Target, a DUF4325 domain-containing protein from Leptospira: MTFKIFDHIGKSGLDSDKAVRFINEVVVPNSITSEEKIVLDFFGIHNVNSSFVNALFLNLFVKFGSEIVSNRLKVINCRSNIADIVEAGIDYSFERSKELIAT
Starting antibody Fv, heavy-chain variable domain then light-chain variable domain: VH: EVQLVESGGDLVKPGGSLKLSCAASGFTFSGANMSWVRQTPDKRLEWVATIQYLGGSTYYPDSVKGRFTISRDNAKNTLYLQMSSLKSEDSAMYYCARMSPWFPTGLSYWGQGTLVTVSA VL: DIVMTQSPSSLTVTAGEKVTMSCTSSQSIPEDDDDNYELTWYQQKPGQPPKVLIYWASYRQSGVPDRFTGSGSGTDFTLTISSVQAEDLAVYYCQNYYKGPITFGGGTKLELK

The predicted pose of the binder on its target:
Amino acid sequence: MTFKIFDHIGKSGLDSDKAVRFINEVVVPNSITSEEKIVLDFFGIHNVNSSFVNALFLNLFVKFGSEIVSNRLKVINCRSNIADIVEAGIDYSFERSKELIAT
Amino acid sequence: EVQLVESGGDLVKPGGSLKLSCAASGFTFSGANMSWVRQTPDKRLEWVATIQYLGGSTYYPDSVKGRFTISRDNAKNTLYLQMSSLKSEDSAMYYCARMSPWFPTGLSYWGQGTLVTVSA
Amino acid sequence: DIVMTQSPSSLTVTAGEKVTMSCTSSQSIPEDDDDNYELTWYQQKPGQPPKVLIYWASYRQSGVPDRFTGSGSGTDFTLTISSVQAEDLAVYYCQNYYKGPITFGGGTKLELK
């Protein structure tokens, strides 16, 4: 299932609370009972900060677990200026979620 | 700023062995799927090996299975290819390449390659 | 394994012309749940490693000019360059990634007159 981030966030991902709400209110309810891919579409997102990206992906990893996210998450349509930040945030959130689960 | 730098290519005789290295920087190496791809003199591209992140599962085509071993050292951010029982058809430019587990973009980053020549 | 066959093996064209090249798989490339095909187009300029142009058959990689378009389904895929530029001189490869084996086409070399 593809989730268009622009429809919920607009062109700038700067607010970590909006990231958390997007995951909890949009992604989780539509994906928790499904085996489909979780496709996050960054089309129309012009900038992000690390706070937003980390909140988005850490919350996703915490809600689904690292195995499910690793098998189902795909990210598309990232602009070149944000792609590295987004990928770094996913990598950080993957490692961070493993620490939280280990407790 | 992603960099992949291959090394260890050399001239070897048939039946010989060689170990290639790929130094990685600019990304979280431990979270990346890594591959070796070779380009033969006729410019054909051939996949050689994949290792999944966390030192996980390894995959090979039949042409190299049993002769080549891919490995990684996440503490050193280094990918390896151990080659043995080398044949003339193994002569190629060997590229280290990265595949994101998150972006469906195929092999999105490649090194500049290291040349392996197998000749009697 | 899936064999990828590219045609033509080379093209010589004038700058500004439209170019179409094809990639045919020996088996139907499986779709995912959203009808996405695991097929990637690469561009390799002289002296450089390959770089991704198109992924999932039709999605343009970030930074790739709009003149590059991927299309197709099943066994038949195409890469189209709507108006060839001098910097498009390269070899173009298609690649299938399904069930472990990564397979590349033989390449299409694009040259300008």

Residues are numbered sequentially along each chain shown, not by an antibody numbering scheme. All the structures and binding outcomes below are computed predictions; none has been measured.

The target site combines a greasy patch with charged surroundings. Target Phe61, Val69, Leu73, Ile90 and Phe94 supply the hydrophobic surface, with acidic Glu87, Asp91 and Glu95 close by. Target Lys37, Lys74 and Arg79 add positive charge, while Glu36 and the chain start, Met1 and Thr2, complete the light-chain side.

In the starting model, heavy-chain Trp102 in CDR-H3 sits on the greasy patch and hydrogen-bonds to target Asp91. Heavy-chain Arg98 forms a salt bridge with target Glu87. On the light chain, Trp56 covers target Lys74 and Ile76, and Ser62 hydrogen-bonds to the backbone of target Ser80. This design is the first baseline. Each trial is compared with the baseline of the moment, which changes only when a trial improves on it.

Trial 1. Is the pair of substitutions heavy-chain Phe103→Leu and light-chain Asp33→Asn a neutral change as far as binding goes?
Result: No, it is predicted to be strongly detrimental, and the baseline stands. Phe103, in CDR-H3, lies against target Val75, Val86 and Glu87. Asp33, in CDR-L1, sits beside target Glu36, a like charge. The model places neither replacement reliably. Leucine's smaller, non-aromatic side chain may fill the Phe103 site less well, but the pair cannot be separated.

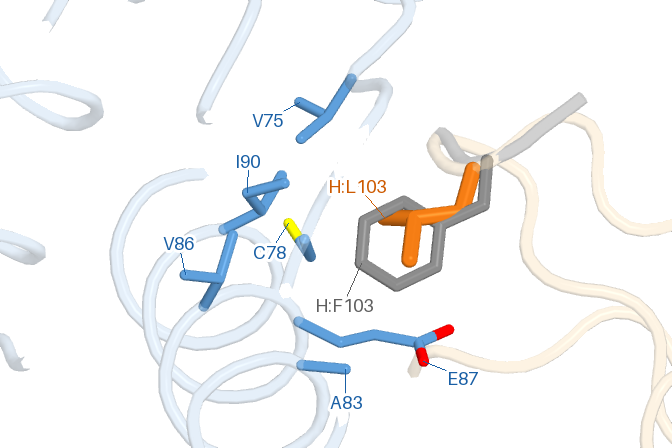
Heavy-chain Phe103→Leu near target Val75, Val86 and Glu87, with the old side chain gray, the new one orange and target residues blue. These views use one predicted model apiece and draw its polar contacts as dashes; only those that persist from model to model count as bonds in the text.

Trial 2. Do heavy-chain Pro101→Ile and light-chain Asp34→Ser make this binder stickier to the target?
Result: No, less sticky by prediction, so the baseline stays. In CDR-H3, residue 101 keeps its backbone hydrogen bond to target Lys74. In CDR-L1, Asp34 only grazes target Met1, Thr2 and Val39, and serine loses the touch on Val39. The shorter side chain probably reaches less of the target, though that is a small change to carry the whole result.

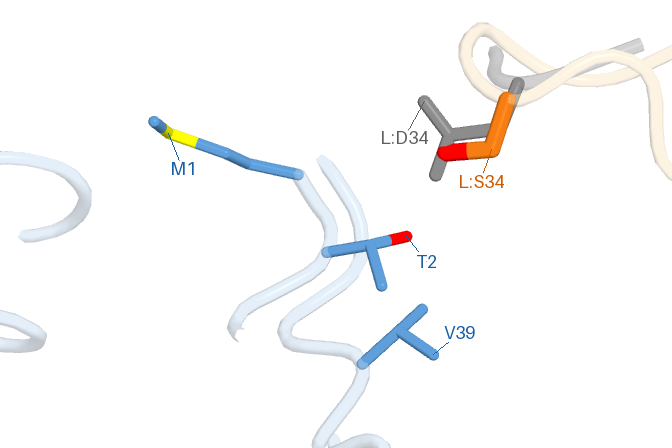
Light-chain Asp34→Ser near target Met1, Thr2 and Val39.

Trial 3. In what direction, if any, would heavy-chain Ser100→Asn with heavy-chain Pro101→Gly move binding to the target?
Result: Downward, and by a large predicted margin; the baseline is unchanged. These CDR-H3 neighbors begin with a Ser100 hydrogen bond to target Glu87 and a Pro101 backbone hydrogen bond to target Lys74. Neither contact can be relied on in the new model. Asparagine's extra bulk may fit poorly beside Glu87, but glycine could equally be at fault.

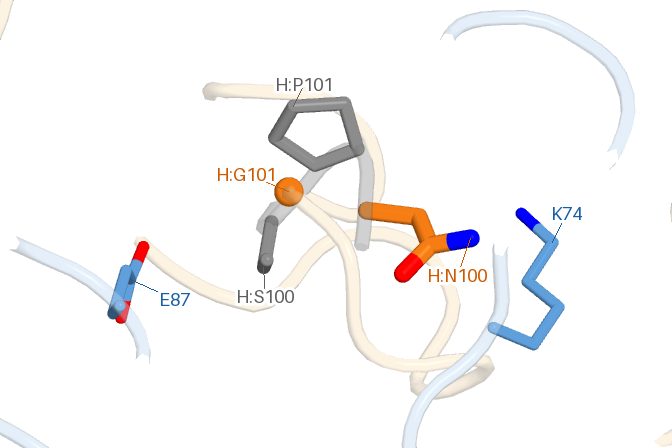
Heavy-chain Pro101→Gly and Ser100→Asn near target Lys74 and Glu87.

Trial 4. I'm curious whether heavy-chain Arg98→His plus light-chain Asp33→Trp leaves the target bound more firmly than the baseline does. Does it?
Result: No, far less firmly, according to the prediction, and the baseline remains. Arg98, in CDR-H3, starts in a salt bridge with target Glu87; Asp33 starts next to target Glu36. Both new side chains are placed without confidence. Histidine is shorter than arginine and less reliably charged, so it may answer Glu87 poorly, while the share due to tryptophan is unknown.

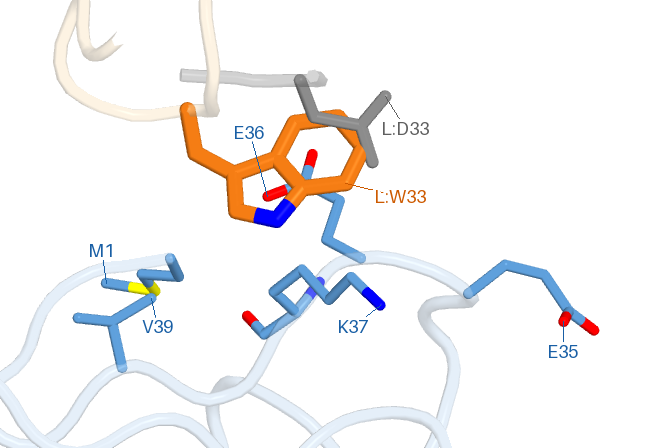
Light-chain Asp33→Trp near target Glu36, Lys37 and Val39.

Trial 5. Is light-chain Asp33→Lys together with light-chain Ser58→Arg a neutral change as far as binding goes?
Result: No, it is predicted to be beneficial, and this design becomes the new baseline. In CDR-L1, residue 33 goes from a like charge near target Glu36 to a salt bridge with it. In CDR-L2, residue 58 has no lasting target contact before or after. Swapping repulsion for attraction is a plausible reason, but the arginine's part is untested.

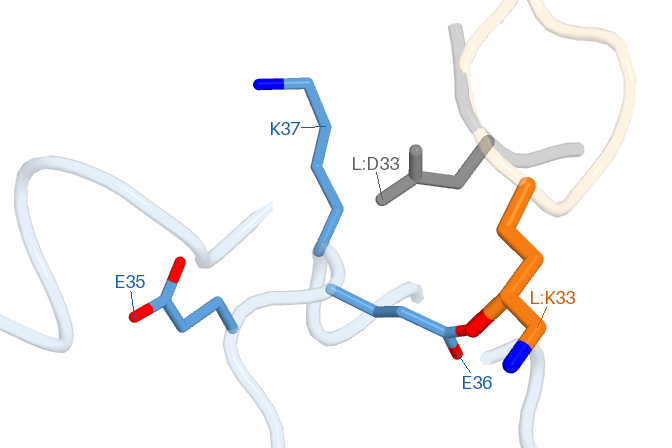
Light-chain Asp33→Lys near target Glu36 and Lys37.

Trial 6. Do light-chain Tyr59→Asp and light-chain Ser62→Gly make this binder stickier to the target?
Result: No, much less sticky in the prediction; the baseline holds. Both residues belong to CDR-L2. Tyr59 rests on target Ile76, and the Ser62 side chain hydrogen-bonds to the backbone of target Ser80. The new pair has no dependable placement. Aspartate is charged and so a poor match for Ile76, and glycine has no side chain to make the Ser80 bond; either loss could matter.

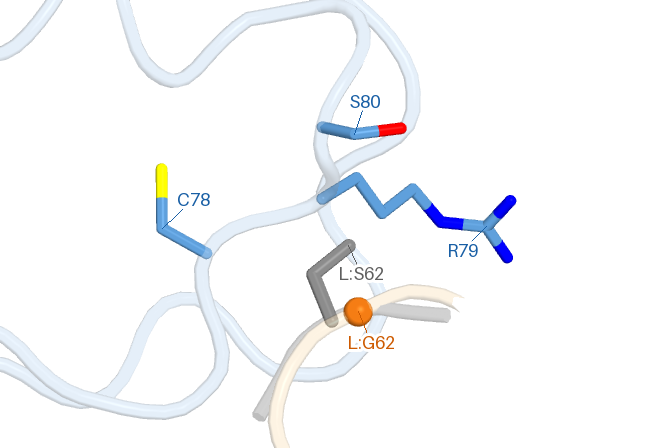
Light-chain Ser62→Gly near target Cys78, Arg79 and Ser80, laid onto the earlier design's pose.

Trial 7. In what direction, if any, would light-chain Asn36→Met with light-chain Tyr55→Phe move binding to the target?
Result: Downward, with a large predicted drop, so the baseline is kept. Met36, in CDR-L1, gains contact with target Val39. Framework residue 55, however, loses both its packing against target Ile76 and its side-chain hydrogen bond to the backbone of target Asn77. Phenylalanine lacks tyrosine's hydroxyl, which likely explains the missing bond.

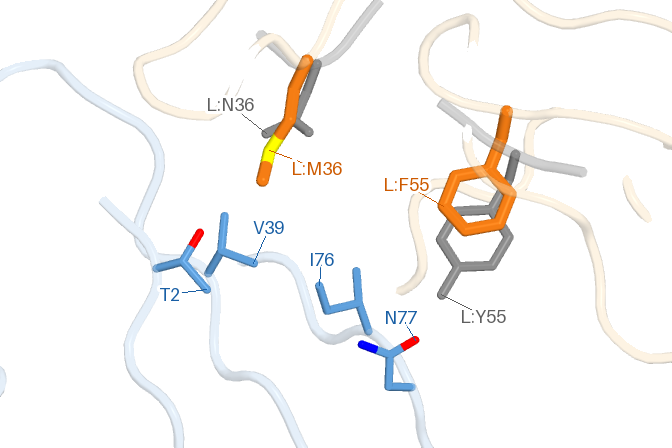
Light-chain Asn36→Met and Tyr55→Phe near target Val39, Ile76 and Asn77.

Trial 8. Does the combination of heavy-chain Arg98→Ser and light-chain Glu38→Asp leave the target bound more firmly than the baseline does?
Result: No, less firmly, the model predicts, and the baseline stays. Ser98 no longer reaches the target, so the salt bridge with Glu87 disappears, and neighboring Ser100 loses its hydrogen bond to the same residue. In CDR-L1, Asp38 gives up a faint touch on target Lys37. Serine is short and uncharged, so it probably cannot stand in for arginine.

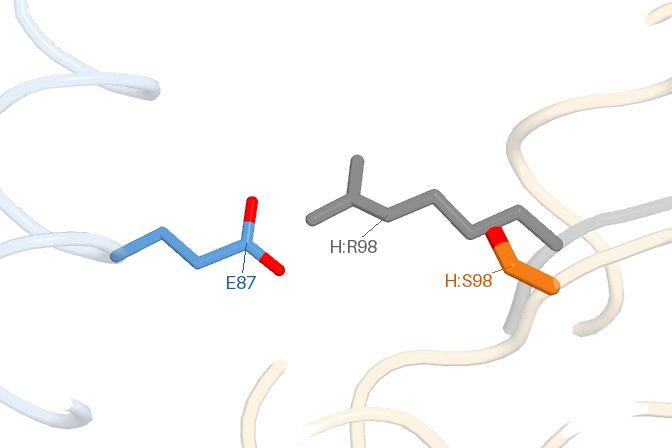
Heavy-chain Arg98→Ser near target Glu87.

Trial 9. Is heavy-chain Pro101→Asp along with light-chain Ser62→Asn a neutral change as far as binding goes?
Result: No, it is predicted to be severely detrimental, and the baseline is retained. Asp101 keeps the backbone hydrogen bond to target Lys74, but heavy-chain Pro104 no longer packs on that lysine. Asn62 still lies on target Ser80, while its hydrogen bond moves to the backbone of target Cys78. These modest shifts don't account for so large a fall.

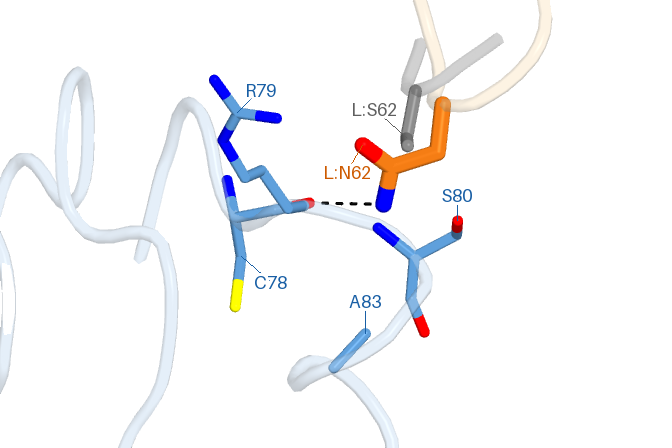
Light-chain Ser62→Asn near target Cys78, Arg79 and Ser80.

Trial 10. Do heavy-chain Gly31→Leu and light-chain Ile29→Leu make this binder stickier to the target?
Result: Yes, stickier by prediction, and the pair is carried forward as the new baseline. In CDR-H1, Gly31 touches nothing on the target, whereas Leu31 packs on target Asp91 and Phe94. Heavy-chain Thr28 also gains a hydrogen bond to Asp91, while heavy-chain Leu54 and Pro104 lose some packing. Light-chain residue 29, in CDR-L1, makes no lasting contact either way. Leucine's added greasy surface against Phe94 is the likeliest help.

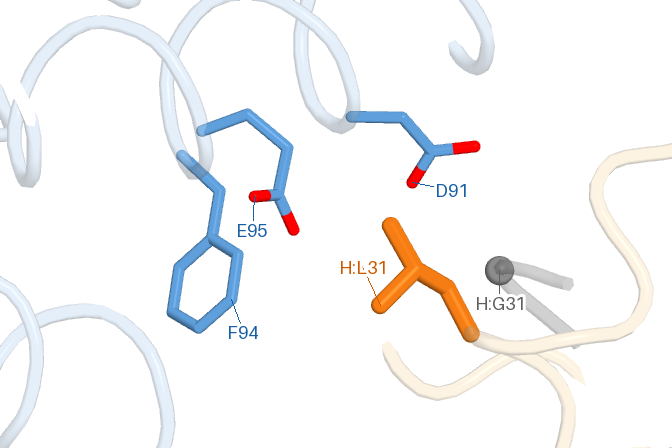
Heavy-chain Gly31→Leu near target Asp91, Phe94 and Glu95.

Trial 11. In what direction, if any, would heavy-chain Leu31→Asn with heavy-chain Pro104→Asp move binding to the target?
Result: Downward, by a wide predicted margin; the baseline survives. Leu31 has been covering target Asp91 and Phe94, and Pro104, in CDR-H3, has been resting on target Ile76. Neither replacement is placed with confidence. Both swaps put a polar or charged group where a greasy one faced a hydrophobic residue, a probable cost that can't be divided between them.

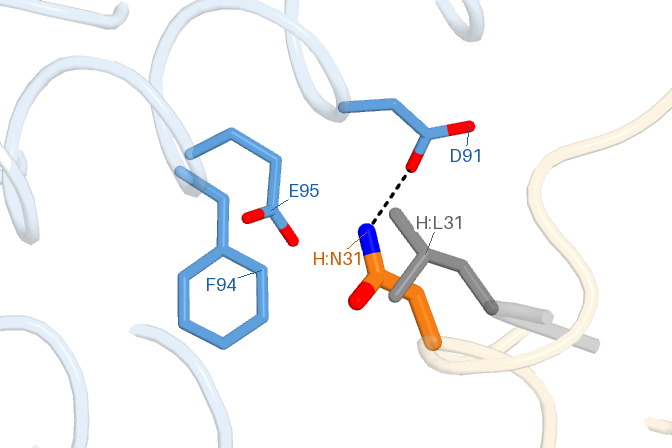
Heavy-chain Leu31→Asn near target Asp91, Phe94 and Glu95.

Trial 12. Does reversing two earlier changes, light-chain Leu29→Ile and light-chain Lys33→Asp, leave the target bound more firmly than the baseline does?
Result: No, just as firmly, as far as the prediction can tell, and the baseline is left alone. Residue 29 still makes no lasting contact. Residue 33 trades its salt bridge with target Glu36 for a like charge beside it, yet the expected penalty does not appear. The contacts don't explain this, and it weakens the case that Lys33 produced the gain in trial 5.

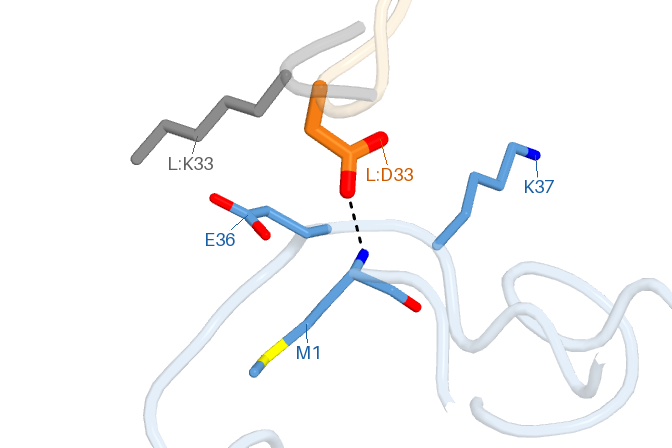
Light-chain Lys33→Asp near target Met1, Glu36 and Lys37.

Trial 13. Is heavy-chain Thr58→Ile combined with light-chain Asp34→Glu a neutral change as far as binding goes?
Result: No, it is predicted to be beneficial, and the design becomes the new baseline. Residue 58, in CDR-H2, has no steady contact in either form. Glu34 keeps the hydrogen bonds to the side chain and backbone of target Thr2, and adds packing on target Met1 and Thr2. Glutamate's longer side chain with the same charge offers a plausible reason, though isoleucine's share is unresolved.

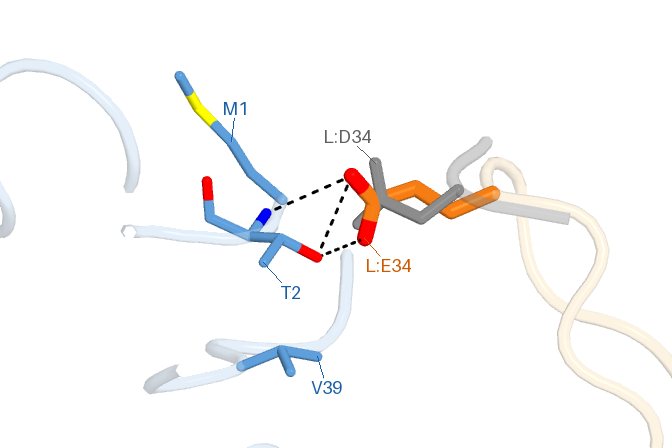
Light-chain Asp34→Glu near target Met1, Thr2 and Val39.

Trial 14. Do light-chain Tyr59→Thr and light-chain Ser62→His make this binder stickier to the target?
Result: No, far less sticky in the prediction, so the baseline stays. Thr59 loses the contact with target Ile76. His62 packs on target Arg79 but gives up the hydrogen bond to the backbone of Ser80. Elsewhere on the light chain, Tyr55 loses its bond to Asn77, and Glu34 and Trp56 lose packing. Histidine's larger size may disturb this edge, but threonine's smaller one may matter as well.

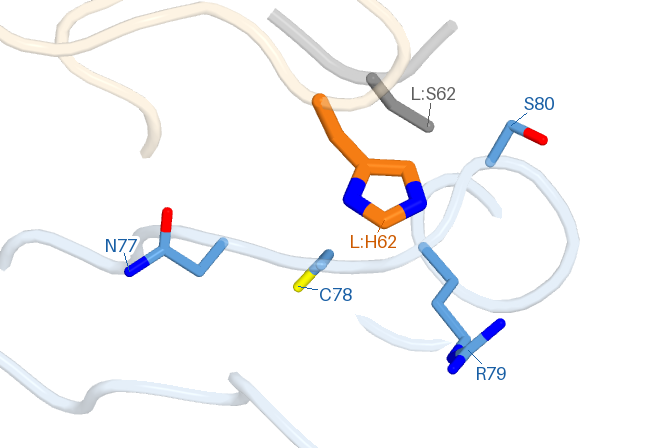
Light-chain Ser62→His near target Asn77, Cys78, Arg79 and Ser80.

Trial 15. In what direction, if any, would heavy-chain Leu31→Val with light-chain Asp32→Pro move binding to the target?
Result: Downward, the model predicts, and the baseline is kept. Val31 still meets target Asp91 and Glu95 but no longer Phe94, probably because valine is shorter than leucine. In CDR-L1, Pro32 drops a slight touch on target Lys37, and nearby Glu34 loses its hydrogen bonds to Thr2. Which substitution does more harm is unclear.

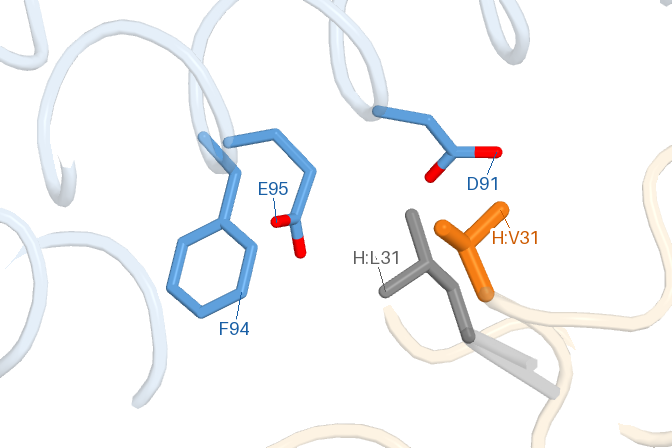
Heavy-chain Leu31→Val near target Asp91, Phe94 and Glu95.

Trial 16. Does light-chain Tyr55→Lys plus light-chain Tyr59→Phe leave the target bound more firmly than the baseline does?
Result: No, much less firmly by prediction; the baseline stands. Both tyrosines pack on target Ile76, and Tyr55 also bonds to the backbone of Asn77. The model finds no trustworthy position for either newcomer. Lysine replaces an aromatic ring with a flexible charged chain, a likely poor match for Ile76, but the milder change at 59 is not cleared of blame.

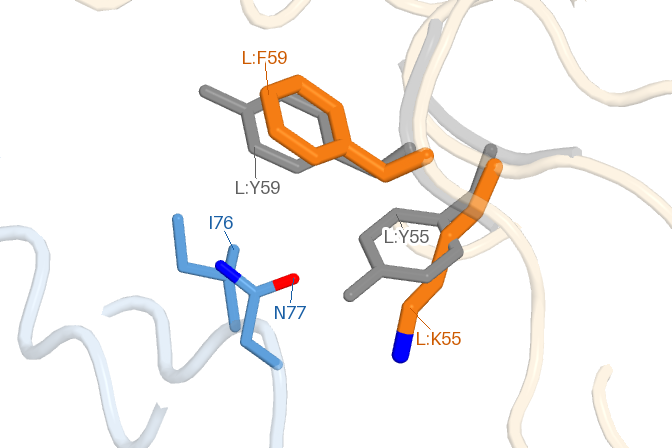
Light-chain Tyr55→Lys and Tyr59→Phe near target Ile76 and Asn77, laid onto the earlier design's pose.

Trial 17. Is heavy-chain Pro101→Leu with light-chain Asp35→Gly a neutral change as far as binding goes?
Result: No, it is predicted to be beneficial, and the pair is adopted. Leu101 keeps the backbone hydrogen bond to target Lys74, and residue 35, in CDR-L1, makes no lasting contact before or after. Around them, heavy-chain Trp102 gains packing on target Val69, and light-chain Asp32 gains a salt bridge with target Lys37, while Lys33 loses its own with Glu36. The contacts don't show which substitution helps.

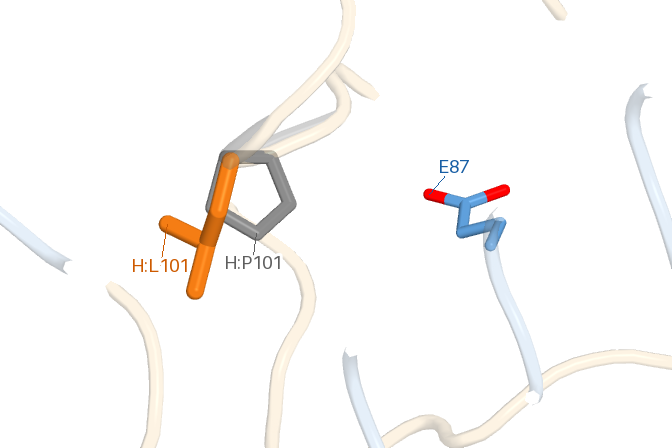
Heavy-chain Pro101→Leu near target Glu87.

The design from trial 17 is the overall best, with predicted binding far better than the start: VH: EVQLVESGGDLVKPGGSLKLSCAASGFTFSLANMSWVRQTPDKRLEWVATIQYLGGSIYYPDSVKGRFTISRDNAKNTLYLQMSSLKSEDSAMYYCARMSLWFPTGLSYWGQGTLVTVSA VL: DIVMTQSPSSLTVTAGEKVTMSCTSSQSLPEDKEGNYELTWYQQKPGQPPKVLIYWARYRQSGVPDRFTGSGSGTDFTLTISSVQAEDLAVYYCQNYYKGPITFGGGTKLELK

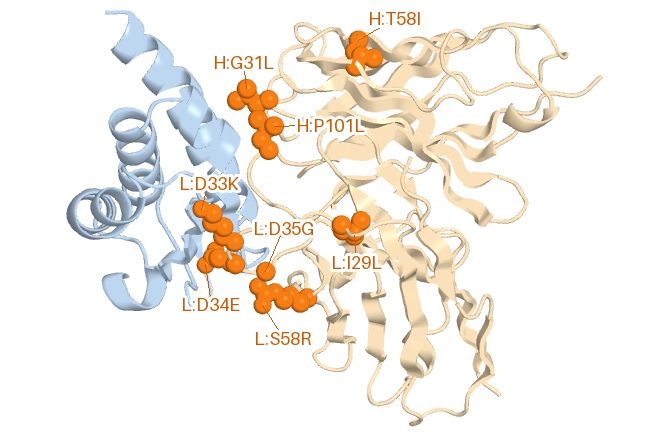
The whole final complex, with the target pale blue, the binder pale orange and the side chains that differ from the start as orange spheres.

What does this target want from a binder? The predictions favor a large aromatic at heavy-chain 102, where Trp102 covers the greasy patch and bonds to Asp91; no trial replaces it. They favor arginine at heavy-chain 98 to pair with Glu87, since histidine and serine both come with losses. At heavy-chain 31, leucine looks best: glycine, asparagine and valine all appear in weaker designs. Phenylalanine at 103 and proline at 104 also look worth keeping, each on the evidence of one paired trial.

On the light chain, the predictions favor keeping Tyr55, Tyr59 and Ser62, which hold the edge formed by Ile76, Asn77 and Ser80. Every change there accompanies a large predicted loss, though always in company. At light-chain 34, a long acidic side chain suits Thr2 better than a short one.

Two positions call for caution. Lysine at light-chain 33 makes sense beside Glu36, yet returning to aspartate costs almost nothing. At heavy-chain 101, leucine arrives with a gain, but isoleucine, glycine and aspartate arrive with losses, and the backbone bond to Lys74 persists in both good and bad designs. Above all, avoid placing charge against Ile76, or trimming the side chains that reach Glu87 and Phe94.